# Editing a minibinder against the ribonuclease P protein

The starting design was a 71-residue minibinder that laid two helices against a mostly helical patch of the ribonuclease P protein component from Bacteroidota.

Target sequence, possibly one domain of the protein: MERPLSAVPDQQFPKRERLTSKKKIEELFKKGSSVYLYPFRLQYLPGPPADDARPEVLFSVSKRYFKRAVDRNLIRRRLREAYRTSRAELLGGVPPAKLPACVAFVYTAKEPLAFDLLKKKLILVWQRMLLQEEPPKSSSK

Starting design: EEEEEEEEEEEERKRLLLKRLKFLSRLLIEQKKETIKYIINGSSEETIKEAVDEYKLIIKLFNYYFKQFIQ

Folding the sequences together gives this model.
């Protein structure tokens, strides 16, 4: 990014988009729904998002494949950038009722992937999540 | 009154849907080529299955958004 434009979309990562509540994270992984598309597993809870149609988001990178914290942080930073630069496409034209309340992007690859590939796969797995209607919690009887 | 602003928002929504359809169209072509390449090169059954599943997903997404666009 060599020079800013007069319009500055996606530069902010506001606190409300960051999933940080330990209670919500535990609920997300215990009760949440899951979809997979390499290199991502999305874990998500039903919506709508609490405010401004903006889901809370978390990026998780496994210690199993990336032993050094610096390597995991670099990957998380790239995932965050891929999300930020795709946000308009992910959220645009989607009614809040169809958006999740929160999402964890779990990175399952054993190596860093190219940024353009990350964006493509991130958009696709997000779309797969949106196609999966949240299963009803009440059963047939 | 406020109806013109609501119409602008709906036009923006349709513009985003069209952009999404164009993106998915290009991905469909690319994914088909990659899937065929994996088959010809004798990639593992798991790799081929994943590529085919992704191809089917792209078709499904295109059809889903196309229906929304023509509504």

On binder helix 1, Leu16 met the target's loop residue Gly92, and Arg20 hydrogen-bonded to the target backbone at Glu89 and Gly92. Further along that helix, Phe23 rested on target Ile123, and Leu27 on target Lys120 and Leu124.

On binder helix 2, Glu54 formed a salt bridge with target Lys121, while Leu57, Ile58, Lys60 and Leu61 together covered target Leu37, Leu124, Gln127, Arg128 and Leu131. Binder Tyr64 and Tyr65 hydrogen-bonded to target Lys98 and Gln127, respectively.

All structures and binding outcomes here were predictions, with no affinity measurements behind them.

## Trial 1: R13M

Binder Arg13, on helix 1, had no lasting contact with the target and was changed to methionine. The edit was predicted to boost binding and was carried forward. Met13 settled against target Gly93. Glycine leaves its backbone exposed, and a flexible, uncharged side chain may lie on that surface more readily than arginine does.

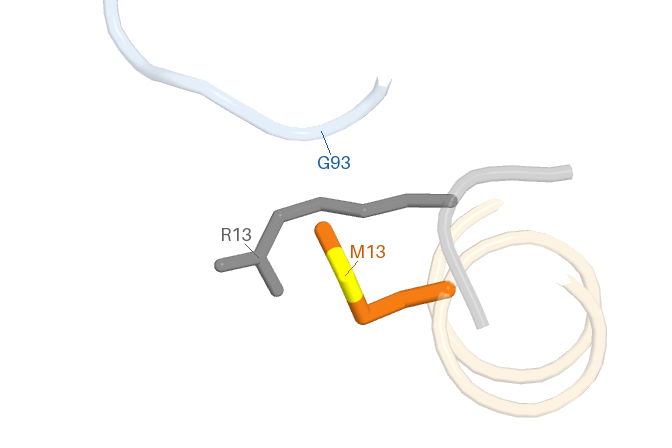
R13M near target Gly93, with the old side chain in gray, the new one in orange and the target residue in blue. In every panel, a dashed line is a polar contact in that particular model; the description keeps to bonds found in a majority of the models.

## Trial 2: R20Q

Glutamine replaced binder Arg20, the helix 1 residue bonded to the backbone of target Glu89 and Gly92. Computed binding went up, and this became the running best. Gln20 kept those hydrogen bonds and also pressed against target Glu89. Elsewhere, binder Phe23 reached target Glu89 and binder Gln31 bonded to target Lys120, although helix 2 lost some packing. The shorter amide probably satisfied the same backbone with a closer fit.

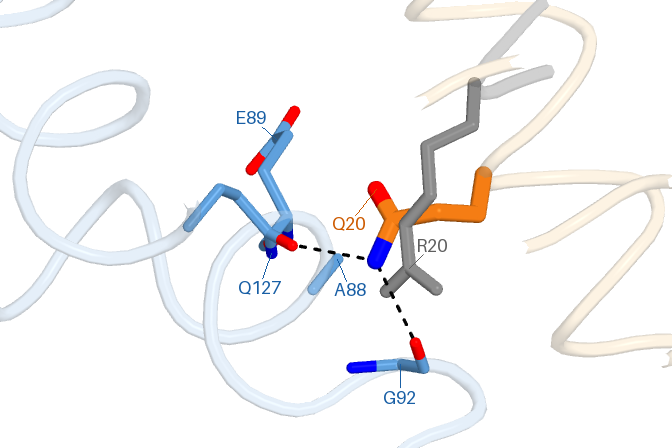
R20Q with target Ala88, Glu89, Gly92 and Gln127.

## Trial 3: F23L

Binder Phe23, lying against target Glu89 and Ile123, became leucine. The design ranked far worse than the running best and was set aside. Leu23 touched the same partners, so the contacts did not explain the drop, though the broad aromatic face may have covered them better.

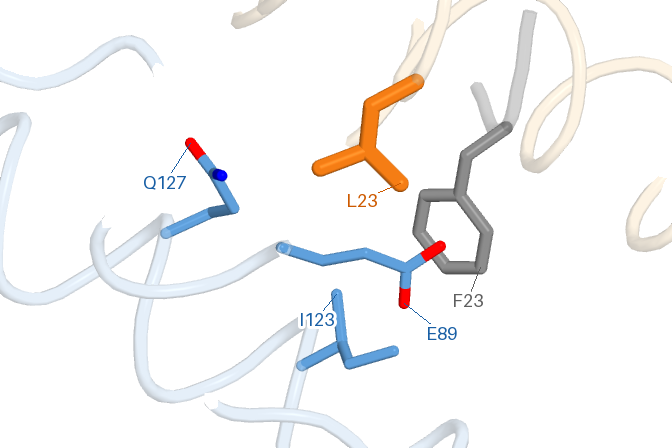
F23L with target Glu89, Ile123 and Gln127.

## Trial 4: Y64I

Near the end of helix 2, binder Tyr64 rested on target Leu131 and was exchanged for isoleucine. This was predicted to diminish binding sharply, so tyrosine stayed. Ile64 only grazed that leucine, and binder Gln20 and Phe23 lost contacts around target Glu89 and Gly92. A short, branched side chain probably could not reproduce the ring's fit.

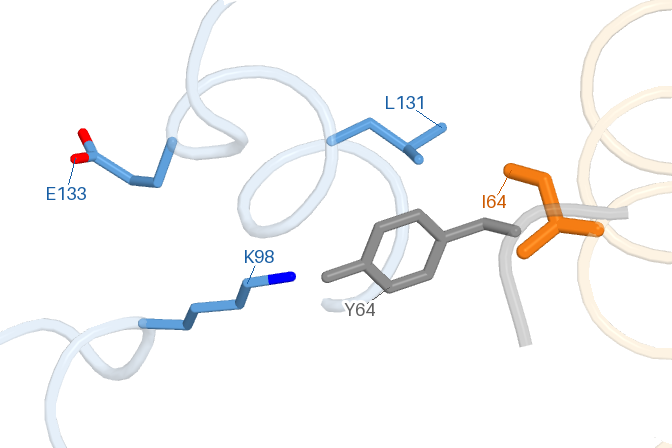
Y64I with target Lys98, Leu131 and Glu133.

## Trial 5: Q31R

Arginine took the place of binder Gln31, which hydrogen-bonded from helix 1 to target Lys120. Computed binding fell steeply, and the edit was dropped. The binder could not be placed reliably, leaving its new contacts unknown. Repulsion between arginine and the target lysine was one plausible cause.

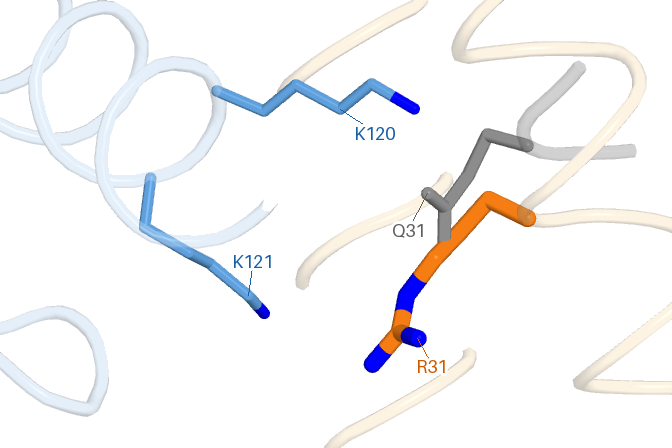
Q31R with target Lys120 and Lys121.

## Trial 6: L17M

Binder Leu17, on helix 1, sat against target Gly93 and was changed to methionine. The variant was predicted to bind much worse and was discarded. Met17 made only glancing contact with the glycine, suggesting that leucine's compact branch fitted this side of the loop better.

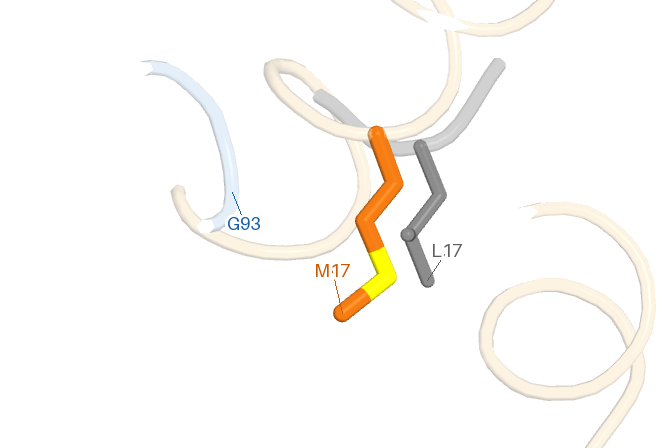
L17M beside target Gly93.

## Trial 7: Q31T

This edit put threonine in place of binder Gln31, the hydrogen-bond partner of target Lys120. It ranked worse, and glutamine remained. Thr31 scarcely reached the lysine, while binder Glu54 shifted its packing from target Leu37 to Leu124. Threonine can hydrogen-bond too, but was probably too short to do so here.

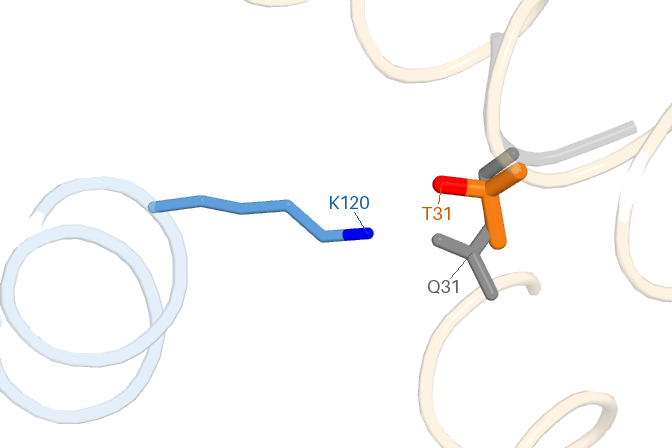
Q31T beside target Lys120.

## Trial 8: Q31E/L57Q

Binder Gln31, bonded to target Lys120, became glutamate, and binder Leu57, lying on target Leu124 and Arg128, became glutamine. The pair was expected to hurt binding greatly and was not kept. No dependable bound arrangement emerged. A polar amide may have spoiled the hydrophobic contact made by helix 2, but this trial could not separate the edits.

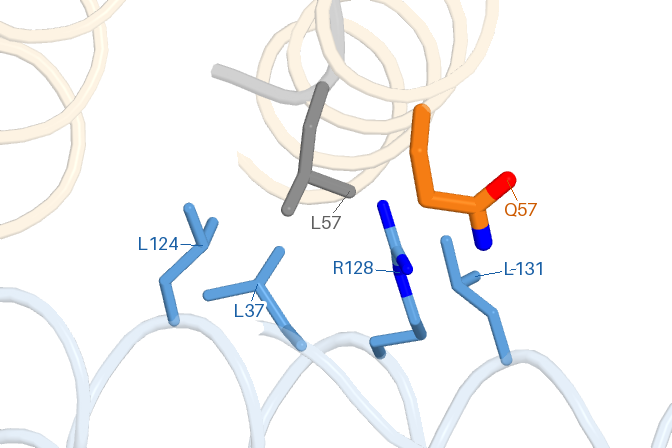
L57Q with target Leu37, Leu124, Arg128 and Leu131.

## Trial 9: L61I

On helix 2, binder Leu61 touched target Gln127 and Leu131 and was swapped for its isomer, isoleucine. The design was predicted to bind better and became the running best, now carrying R13M/R20Q/L61I.

Ile61 retained only target Gln127 as a partner. However, binder Glu54 gained a salt bridge to target Lys120 and traded target Leu37 for Leu124, while binder Leu57 regained target Leu37. Moving the branch nearer the backbone may have let the helix seat more favorably.

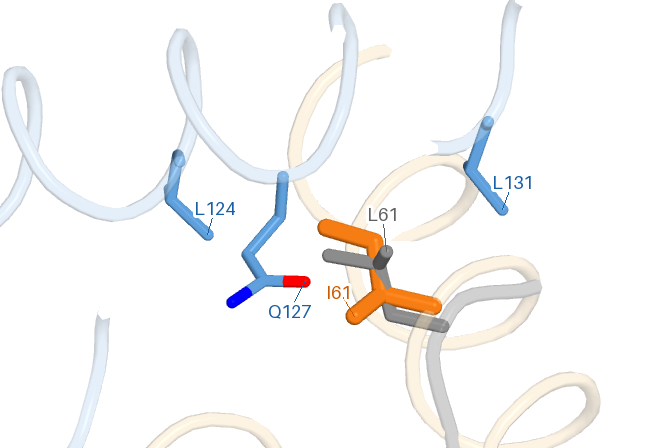
L61I with target Leu124, Gln127 and Leu131.

## Trial 10: L16N/Y64W

Asparagine replaced binder Leu16, which lightly brushed target Gly92 and Gly93, and tryptophan replaced binder Tyr64, which lay against target Lys98 and Leu131. Computed binding went far down, and neither edit was retained. Asn16 rested on target Gly92, and Trp64 added target Leu130 to the tyrosine's partners. These contacts did not account for the loss, which could have come from either edit or both.

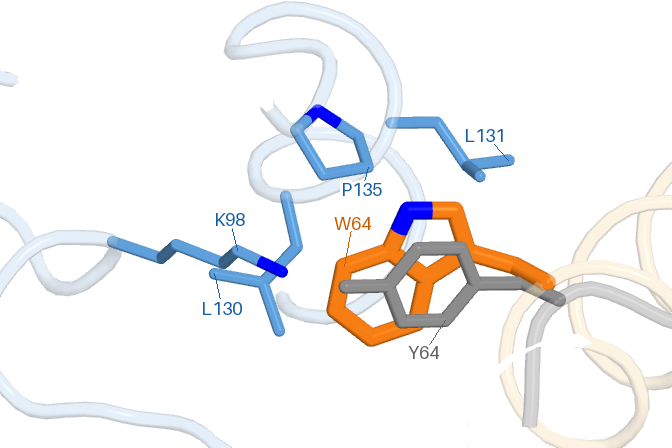
Y64W with target Lys98, Leu130, Leu131 and Pro135.

## Trial 11: Q20K

Binder Gln20, which nestled against target Glu89 and Gly92 and bonded to their backbone, became lysine. The result ranked far worse, leaving the running best unchanged. Lys20 preserved the hydrogen bonds but lost the packing, and binder Tyr64 and Tyr65 lost contact with target Lys98 and Val94, respectively. With arginine also ranking below glutamine, this site seemed to prefer a neutral amide to a long, positive side chain.

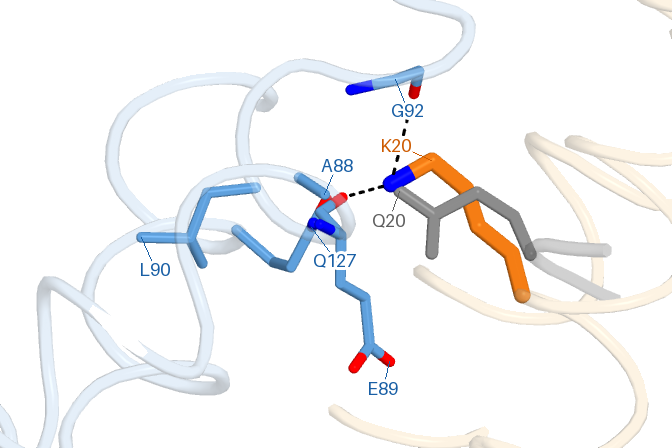
Q20K with target Ala88, Glu89, Leu90 and Gly92.

## Trial 12: L57N

Binder Leu57, now touching target Leu37 and Arg128, was changed to asparagine. The edit was predicted to diminish binding greatly and was dropped. The binder's position was too uncertain to assign contacts. Asparagine resembles leucine in outline but is polar, so it probably suited the target leucine and the arginine's hydrocarbon stem poorly.

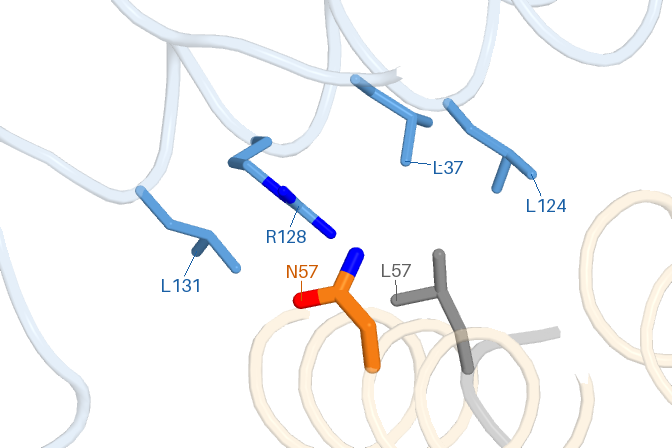
L57N with target Leu37, Leu124, Arg128 and Leu131.

## Trial 13: Y65S

Serine replaced binder Tyr65, which reached from helix 2 to target Val94 and Gln127 and hydrogen-bonded to the latter. This design was predicted to bind far worse, so tyrosine was kept. No trustworthy complex was obtained. Serine retained a hydroxyl but presumably lacked both the reach and the packing surface of the ring.

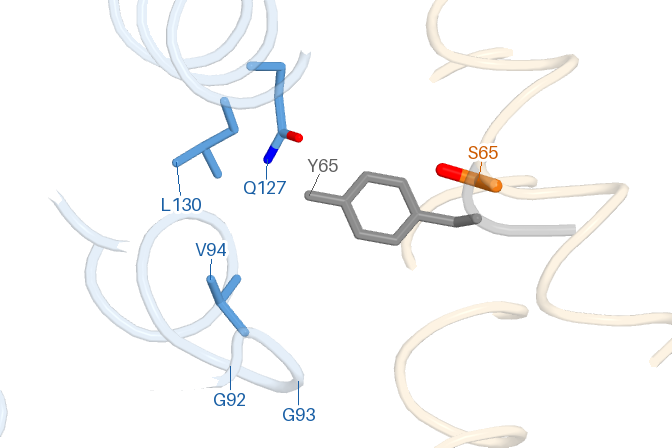
Y65S with target Gly92, Gly93, Val94, Gln127 and Leu130.

## Trial 14: L57Q

Binder Leu57, in contact with target Leu37 and Arg128, became glutamine with no accompanying edit. Computed binding dropped sharply, and the running best stood. The binding geometry was unresolved. On this background the edit alone sufficed for a large loss, plausibly by removing a well-fitted hydrophobic contact.

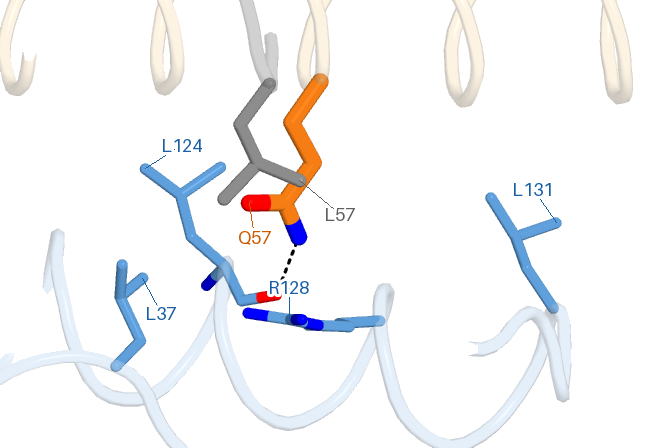
L57Q among target Leu37, Leu124, Arg128 and Leu131.

## Trial 15: F23L

Leucine was tried for binder Phe23 with Ile61 now present, the phenylalanine still touching target Glu89 and Ile123. The edit was expected to hurt binding badly and was rejected. Leu23 kept those partners, but packing was lost between binder Glu54 and target Lys121, and between binder Tyr64 and target Lys98. Losses on both backgrounds suggested that the ring's size or shape mattered.

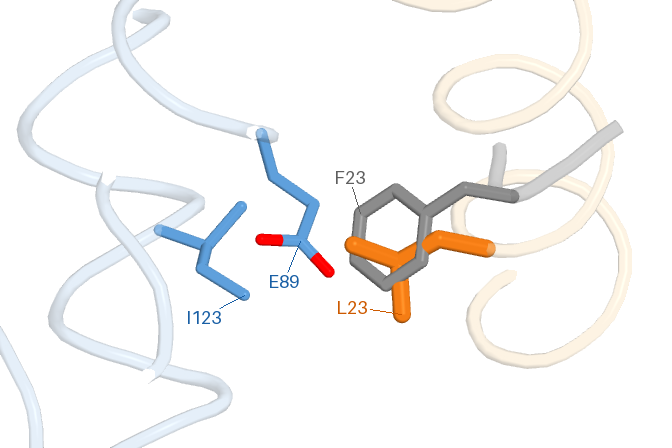
F23L beside target Glu89 and Ile123.

## Trial 16: L57Y

Tyrosine was substituted for binder Leu57, which lay against target Leu37 and Arg128. The variant ranked far worse and was discarded. Its placement on the target was unreliable. Together with the asparagine and glutamine results, this suggested a site that needed both leucine's nonpolar character and its moderate size.

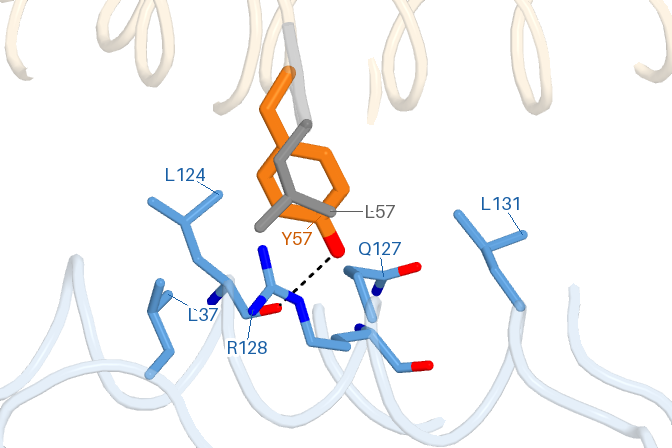
L57Y with target Leu37, Leu124, Gln127, Arg128 and Leu131.

## Trial 17: E5S/L24F

On helix 1, binder Glu5 became serine and binder Leu24 became phenylalanine; neither original residue had a persistent target contact. The pair was predicted to boost binding and became the running best.

Ser5 likewise found no regular partner, whereas Phe24 reached target Ile123 and Gln127. Binder Glu54 lost its salt bridge to target Lys120 and its contact with target Leu124, and binder Leu57 left target Leu37. The new aromatic contact was a plausible source of the gain, but neither edit was tested alone.

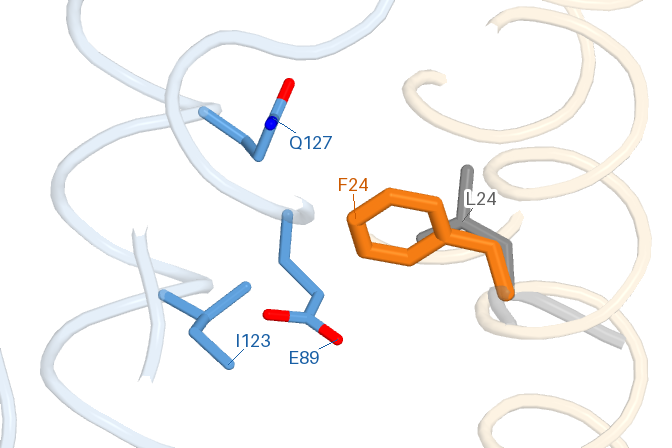
L24F with target Glu89, Ile123 and Gln127.

## The final design: E5S/R13M/R20Q/L24F/L61I

The overall best design ranked far better than the start, and its interface was predicted with confidence.

Final sequence: EEEESEEEEEEEMKRLLLKQLKFFSRLLIEQKKETIKYIINGSSEETIKEAVDEYKLIIKIFNYYFKQFIQ

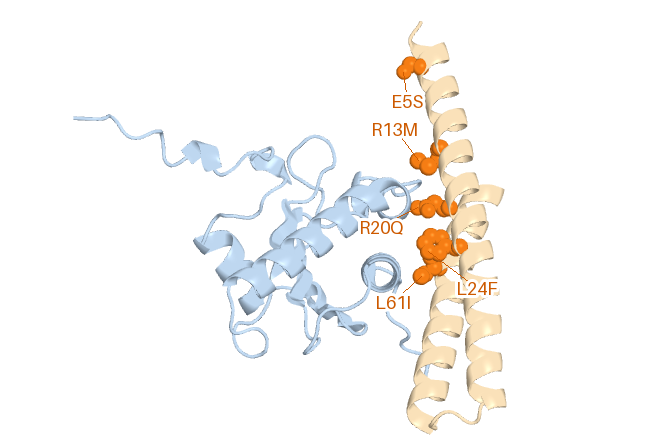
The final complex, with the target in pale blue, the binder in pale orange and side chains that differ from the start as orange spheres.

## What this target wanted from a binder

On binder helix 1, the predictions favored nonpolar Met13 and Leu17 against target Gly93, and neutral Gln20 bonding to the backbone of target Ala88, Glu89 and Gly92. They favored aromatic cover of target Ile123 by binder Phe23 and, less certainly, Phe24. Target Lys120 was held by packing from binder Leu27, a hydrogen bond from binder Gln31 and a salt bridge from binder Glu34.

On binder helix 2, they favored aliphatic Leu57 against target Leu124 and Arg128, and binder Ile61 against target Gln127. Tyrosine suited binder position 64, beside target Lys98 and Leu131, and position 65, beside target Val94 and Gln127. Binder Glu54 paired with target Lys121 and binder Ile58 covered target Leu124, although these binder residues, like Leu27 and Glu34, were never varied.

In the binder, the predictions argued against positive charge at 20 or 31, shorter replacements at 23, 31, 64 or 65, methionine at 17, and polar or bulky residues at 57. Keeping or adding contact partners did not ensure better computed binding, which appeared to depend on how well each side chain's shape and polarity matched its site.